# Side-chain changes in a minibinder against S-adenosylmethionine decarboxylase

The target was S-adenosylmethionine decarboxylase from Micromonosporaceae.

Target sequence: MENDHYGDELTLRLSGIADITALDDDLALTTFMRDLVTRIGMTVIAGPLVATEGGPPEKAGKSAVVILAESHAAVHTYPHLREVFVNVFSCKPFREADVLAEFRRLVGGFEITEHTLRRRGEEWPRDPVAAGSLWSARRIGA

Starting binder sequence: HLSEEEQAEENQRQIEQLEGLLERFEATLEQWQELLREAEQDEDEELREEFVEMLQAMMDNVEMKMWLARWMIEKLRQ

Co-folded model of the target and the binder:
């Protein structure tokens, strides 16, 4: 039953980040992305790449992106807001607990203020406008 | 570690790899789009809807990877 859909998508908003030091640190984020991919058992085909996005000063931060053989992962940090936005999509099973454990190693304490774990192919919004709006809200200035 | 020249060469190598991935993703997406057009002609409404949803999820994944690859190329050129 768990294999009757294309893939799983995890979307998280982590708030109240206790230690924001790593959220603006390219090396820490690159290492974190590699450790995350290893922990969830996936294969990198491009990245990780960490870059600063333009935008309002209160939303200054980093984007960390990796493209995987069957999936992708993106992390967007907002040190000033003490927040991180996370998207992991995979055609292979992965455990949400592993993702959260890596984030606890990176930043210590946090609250999960948004959480969606969706089986893709069945639960994606059918309204193209709604799907496009949700997607646009998660991107950093792309 | 890397000199400015070595970093520029590494960036260009990564860009070329990403452009190759984009070409493969574009070809895959075109194949899925053709399959989607064919699937939408299926007379069995329930199977058609289930299959079309699955195809769209596959295409969404490829489209997102393409968007991310283009984002990476842009950043590597900065």
């Amino acid at each position: 039953m768990e294999n009757d859909h294309y893939g799983d998508e995890l979307t998280l908003r982590l708030s109240g980040i206790a230690d924001i030091t790593a959220l603006d640190d390219d090396l820490a984020l690159t290492t974190f992305m590699r450790d995350l991919v290893t922990r969830i058992g996936m294969t990198v085909i491009a990245g990780p790449l960490v870059a600063t996005e333009g935008g309002p000063p209160e939303k200054a931060g980093k984007s960390a992106v990796v493209i995987l053989a069957e999936s992708h992962a993106a992390v967007h940090t907002y040190p000033h807001l003490r927040e991180v936005f996370v998207n992991v999509f995979s055609c292979k099973p992965f455990r949400e607990a592993d993702v959260l454990a890596e984030f606890r190693r990176l930043v210590g304490g946090f609250e999960i203020t948004e959480h969606t774990l969706r089986r893709r192919g069945e639960e994606w919004p059918r309204d193209p406008v709604a799907a496009g709006s949700l997607w646009s809200a998660r991107r950093i200035g792309a | 570690h890397l000199s400015e020249e070595e970093q520029a060469e590494e960036n260009q190598r990564q860009i070329e790899q990403l452009e190759g991935l984009l070409e493969r993703f574009e070809a895959t997406l075109e194949q899925w789009q053709e399959l989607l057009r064919e699937a939408e002609q299926d007379e069995d409404e329930e199977l058609r809807e289930e299959f079309v949803e699955m195809l769209q999820a596959m295409m969404d994944n490829v489209e997102m990877k393409m968007w991310l690859a283009r984002w990476m190329i842009e950043k590597l050129r900065q």

All structures and binding changes described here were computed for each variant, not measured.

## The first helix

The first mutant carried W32Y, a substitution predicted to leave affinity about the same. Binder W32 had no consistent partner on the target, whereas the tyrosine rested against target P128. Binder E50 also gained a backbone hydrogen bond with target W124. These additions brought no clear benefit, and the starting design remained the running best.

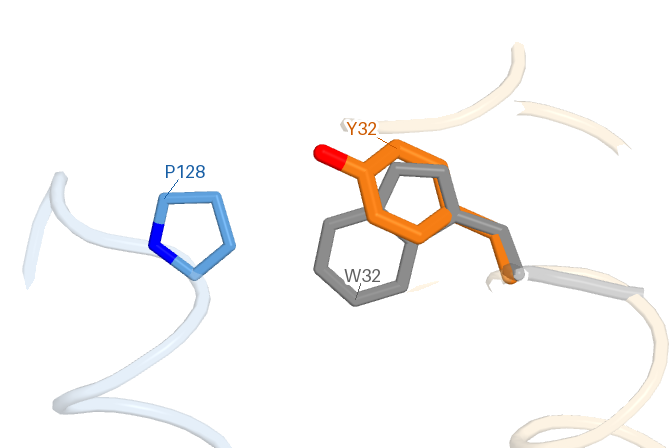
W32Y beside target P128, with the old side chain in gray, the new one in orange and the target in blue. Only one of the repeated predictions is pictured each time, with dashes for its possible hydrogen bonds; the discussion ignores those that don't recur across predictions.

## The far end of the second helix

Under M72V, the modelled interface became weaker. The methionine had reached across target A46, L49 and I67, a nonpolar patch, but valine touched only L49. Binder L68 also lost target I67, and binder W71 lost target L49. A short, branched side chain probably could not span the patch, and contacts gained elsewhere did not compensate.

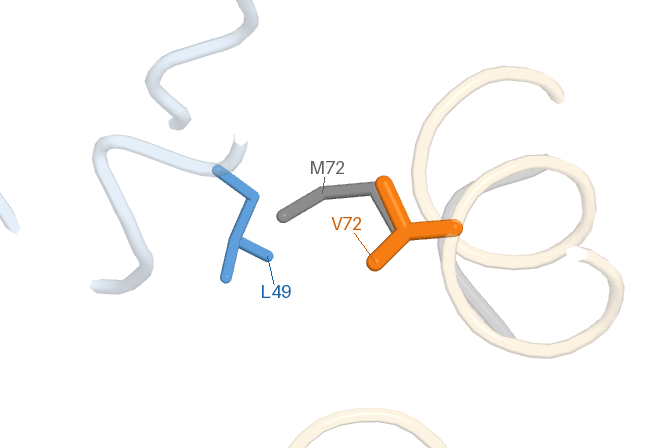
M72V beside target L49.

Relative to the running best, M72E greatly weakened the predicted association. The mutant could not be placed reliably on the target, so its contacts were unknown. A likely cause was the cost of burying a charged carboxylate among target A46, L49 and I67.

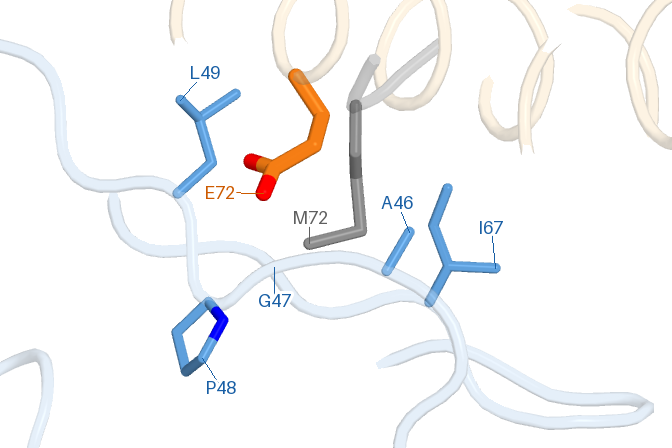
M72E with target A46, G47, P48, L49 and I67.

In silico, W71K lowered affinity sharply. The tryptophan had covered target L49, A51, S63 and V65, all on strands, and with lysine no dependable binding arrangement emerged. A thin, charged chain was presumably a poor replacement for a broad ring on this largely nonpolar surface.

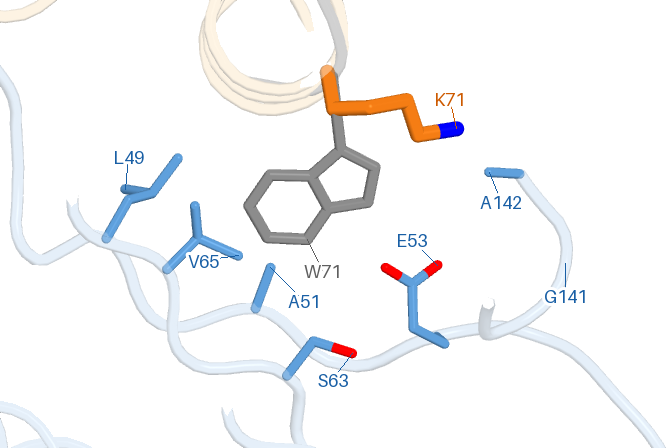
W71K laid onto the earlier pose, near target L49, A51, E53, S63 and V65.

With W71I, the computed interface became much weaker, and the binder's placement was again uncertain. Isoleucine kept the position hydrophobic, so nonpolar character alone seemed insufficient. Together, the two substitutions suggested that the target's strands needed the size and flat face of tryptophan.

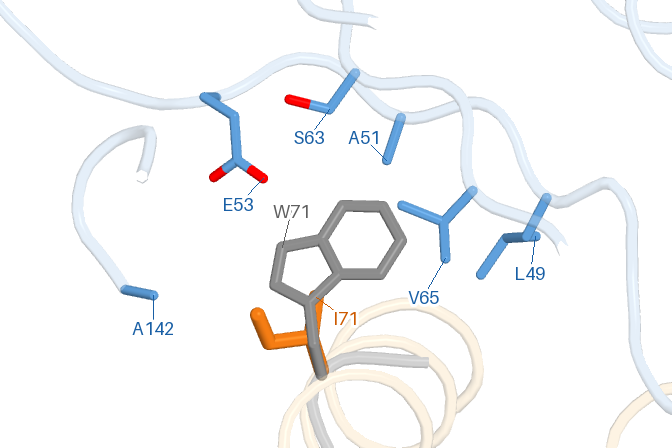
W71I laid onto the earlier pose, near target L49, A51, E53, S63 and V65.

## Around target H72 and I67

Compared with the running best, M64H made little difference to the predicted association. Binder M64, in the second helix, had leaned on target H72. Histidine kept that contact and added target F89, while binder D42 formed a salt bridge with target R139. The site appeared to accept a polar ring about as readily as methionine.

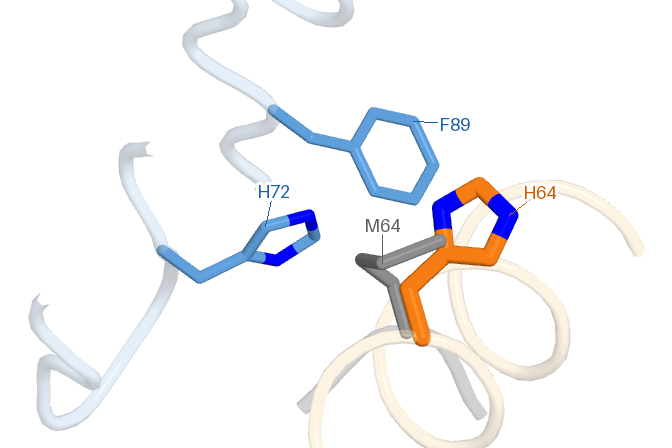
M64H with target H72 and F89.

A69L, further along that helix, was expected to leave affinity essentially unchanged. Alanine had only grazed target I67, and leucine merely brushed target A46 and I67. Binder M72 lost its contact with target I67, while the salt bridge from binder D42 to target R139 appeared again. The extra bulk seemed to add no useful packing.

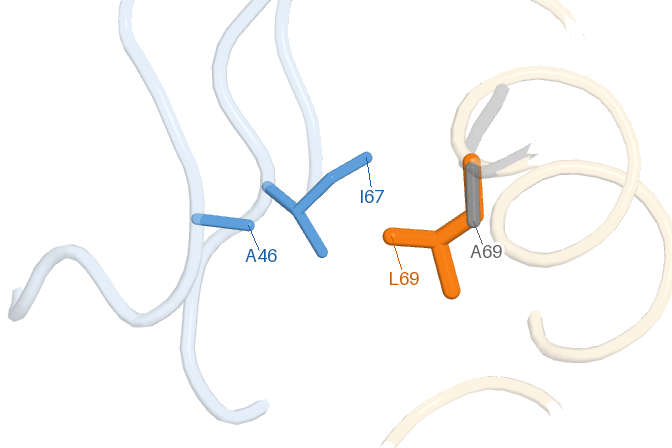
A69L with target A46 and I67.

## Opposite target P128

Under W32L, the modelled interface became neither stronger nor weaker. Leucine met target P128, which the tryptophan had not steadily done. Binder D42 paired with target R139, and binder M54 reached target Y6. Since tryptophan, tyrosine and leucine fared alike, position 32 seemed indifferent to the shape of its large side chain.

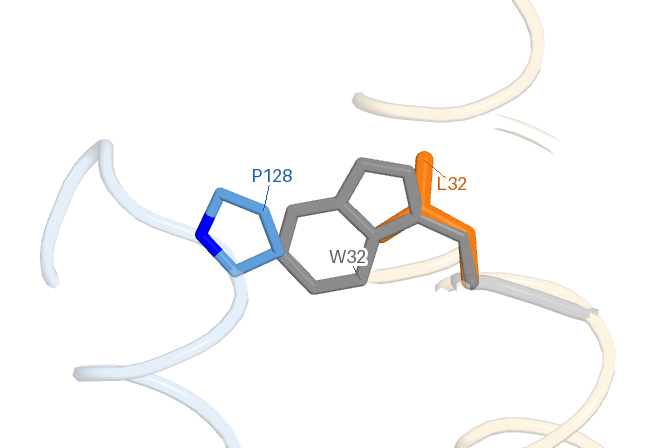
W32L beside target P128.

## The binding face of the second helix

Relative to the running best, still the starting design, N61Y did not appreciably alter the predicted association. Asparagine had hydrogen-bonded to target H72 and touched target F89. Tyrosine gave up that bond but lay against target Y6, F89 and R120, and binder A57 shifted from target R120 to W124. Broader packing may have offset the lost polar contact.

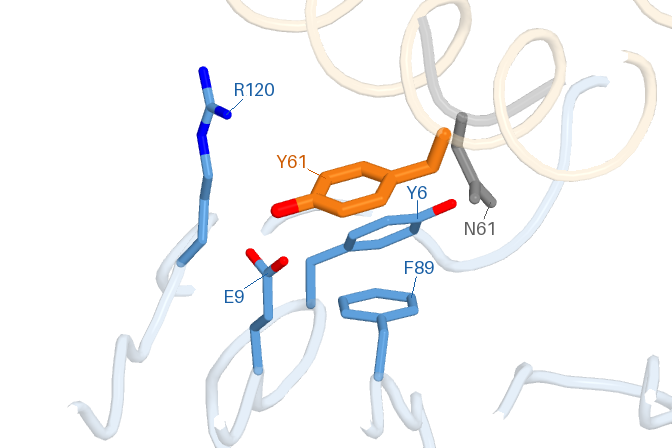
N61Y with target Y6, E9, F89 and R120.

In silico, K65W raised affinity, and this mutant became the running best. Lysine had lain against target I67 and H72 and hydrogen-bonded to the backbone of target L68 and A69. Tryptophan instead contacted target E70, S71, H72 and F89, with a hydrogen bond to H72. Binder N61 lost target H72 and F89, while binder M54, L55 and A57 gained target P125, P128 and W124, respectively. An uncharged partner for target H72 may have helped, although the wider rearrangement could also have contributed.

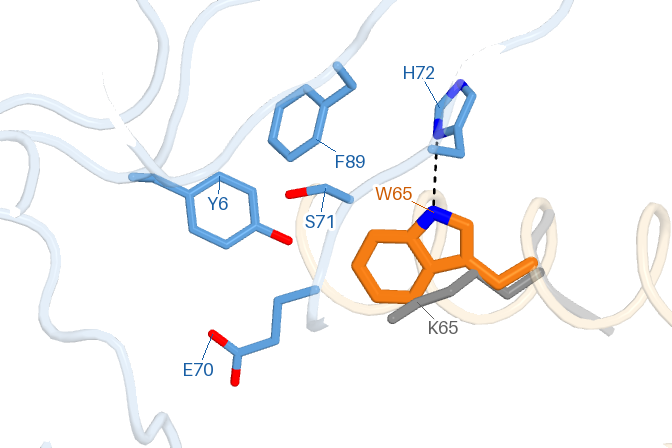
K65W with target Y6, E70, S71, H72 and F89.

With M72F added to the K65W design, the computed interface became far weaker. Methionine had fitted among target A46, L49, V65, V66 and I67, whereas the phenylalanine mutant yielded no trustworthy complex. The rigid ring probably could not follow a surface that a flexible chain could.

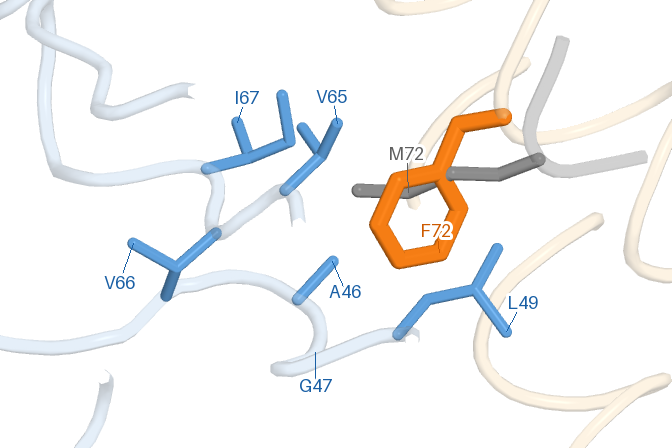
M72F with target A46, G47, L49, V65, V66 and I67.

Against the running best, N61D weakened the predicted association. In this background, binder N61 hydrogen-bonded to target Y6. Aspartate kept the bond, packed against Y6 and added a salt bridge with target R120, so the contacts did not explain the loss. Stripping water from the new charge may have cost more than the salt bridge returned.

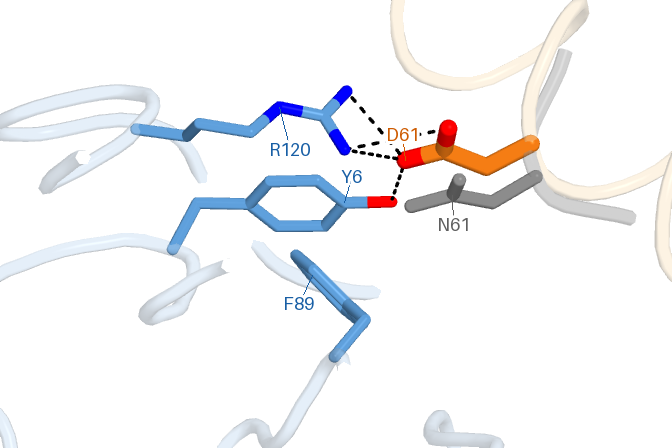
N61D with target Y6, F89 and R120.

A57I was predicted to lower affinity. Alanine had touched target W124, and isoleucine touched both W124 and target R120, while binder N61 regained target F89. Nothing in these contacts accounted for the decline, though a β-branched residue generally suits a helix less well than alanine.

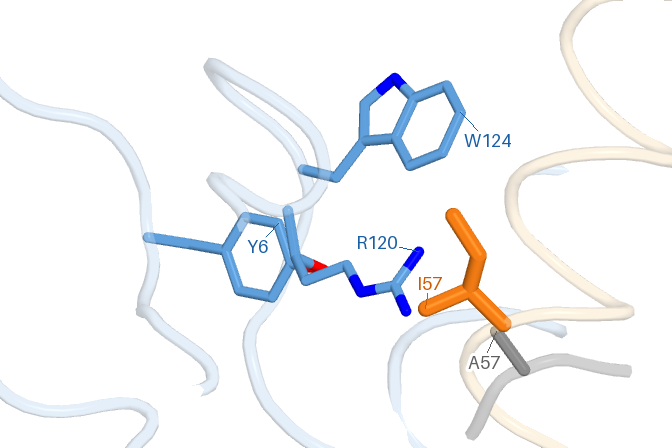
A57I with target Y6, R120 and W124.

Under A69W, the modelled interface became much weaker. Alanine had made only glancing contact with target I67, and the mutant had no reliable bound position. Because leucine had been tolerated in the starting design, the space here probably admitted a medium side chain but not an indole ring.

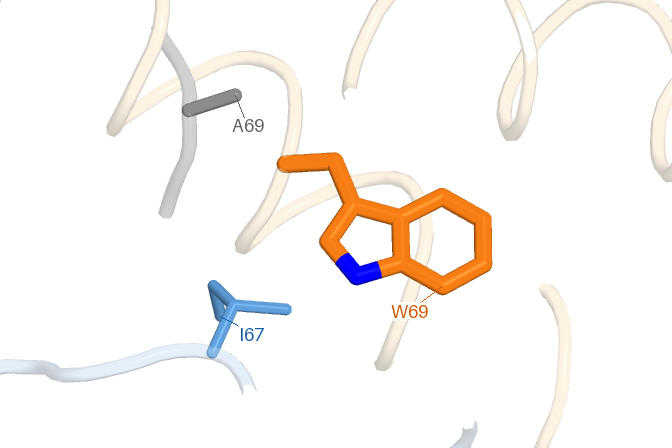
A69W beside target I67.

Relative to the running best, W65T strengthened the predicted association, and it was carried forward. Threonine gave up the tryptophan's packing against target E70, H72 and F89, but kept target S71 and the hydrogen bond to H72, and regained target I67. In the first helix, binder F25 now met target I67 and E70, and binder Q17 bonded to the backbone of target I45. Some contacts with target P125, P128 and G132 were lost. The smaller residue may have let the first helix settle closer while still providing a neutral partner for target H72.

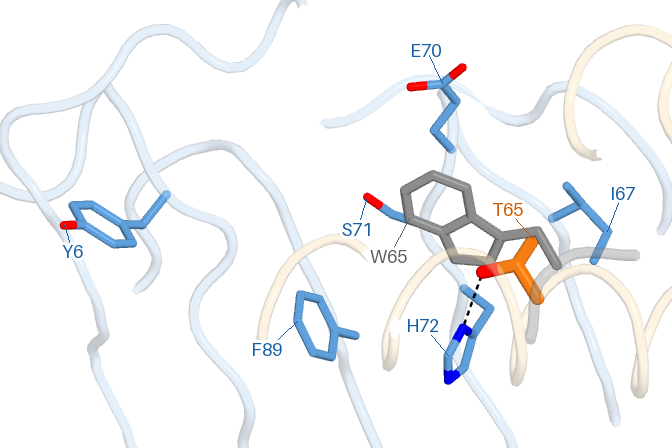
W65T with target I67, E70, S71, H72 and F89.

In silico, M72F lowered affinity greatly when made in the T65 design. Phenylalanine touched target A46, G47 and L49 but lost the methionine's contacts with target V65 and I67. Binder W71 also parted from target E53, and binder L76 from target L49. The ring seemed to fit the patch poorly and disturb its neighbours.

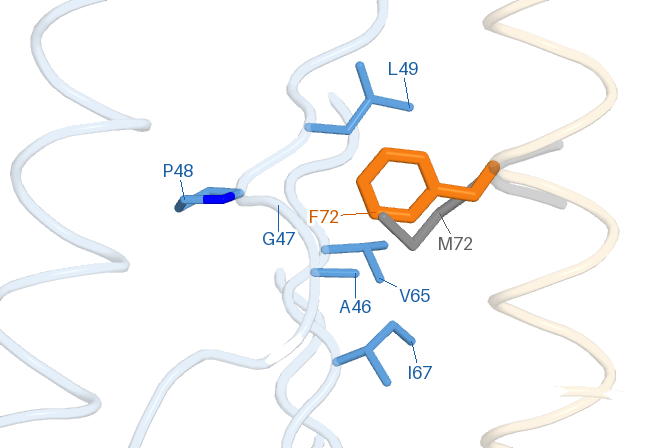
M72F with target A46, G47, L49, V65 and I67.

## The target loops at I45 and E70

Under Q17E, the computed interface stayed about as strong. Glutamine, in the first helix, had hydrogen-bonded to the backbone of target I45, whereas glutamate, which lacks the amide donor, only skimmed that residue. The salt bridge between binder K75 and target E53 also disappeared. Neither interaction appeared essential, and the running best was retained.

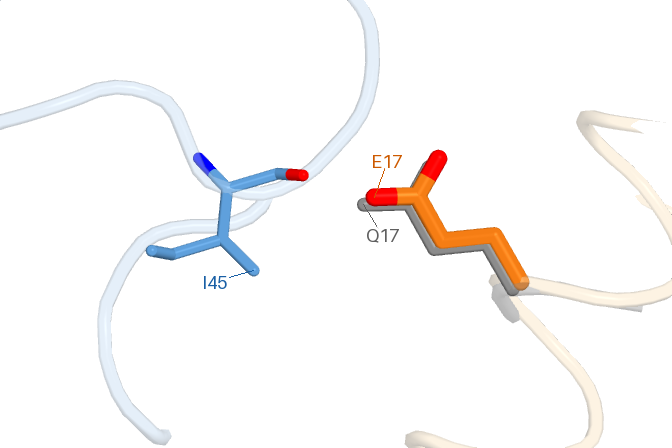
Q17E beside target I45.

Compared with the running best, the T65 design, N61D weakened the predicted association. Here asparagine touched target F89 and hydrogen-bonded to the backbone of target E70, and aspartate kept only F89. The lost bond may have mattered, but aspartate had also fared worse earlier with a hydrogen bond intact, while tyrosine had been tolerated without one. An unfavorable negative charge was the explanation that best fitted all three mutants.

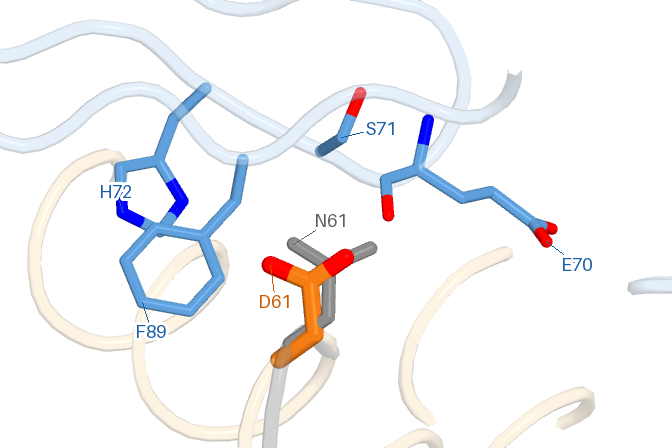
N61D with target E70, S71, H72 and F89.

## The interface as a whole

The best design overall differed from the start only by K65T, reached by way of K65W, and its predicted binding was far better.

Final binder sequence: HLSEEEQAEENQRQIEQLEGLLERFEATLEQWQELLREAEQDEDEELREEFVEMLQAMMDNVEMTMWLARWMIEKLRQ

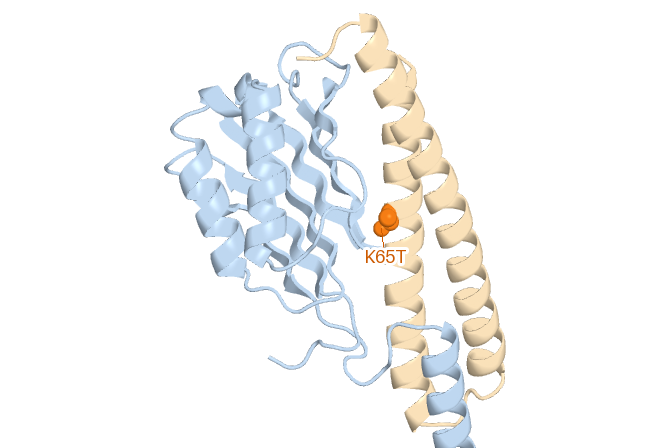
The final complex, with the target in pale blue, the binder in pale orange and the K65T side chain as orange spheres.

The predictions favored a binder anchored by its second helix on the target's strands. Binder position 71 called for the broad ring of tryptophan over target L49, A51, S63 and V65. Position 72 called for the long, flexible, nonpolar chain of methionine against target A46, L49, V65 and I67. Position 65 did best with threonine, small, neutral and able to hydrogen-bond to target H72. Uncharged residues were preferred at 61, and alanine served well at 57 and 69. Binder positions 17, 32 and 64 tolerated the substitutions tried without benefiting from them.

The predictions disfavored lysine or isoleucine at binder position 71, and a short, charged or aromatic side chain at 72. They also argued against aspartate at 61, isoleucine at 57 and tryptophan at 69. Added contacts alone were a poor guide, and the modelled interface appeared to favor side chains whose shape and charge matched the surface around target L49, I67 and H72.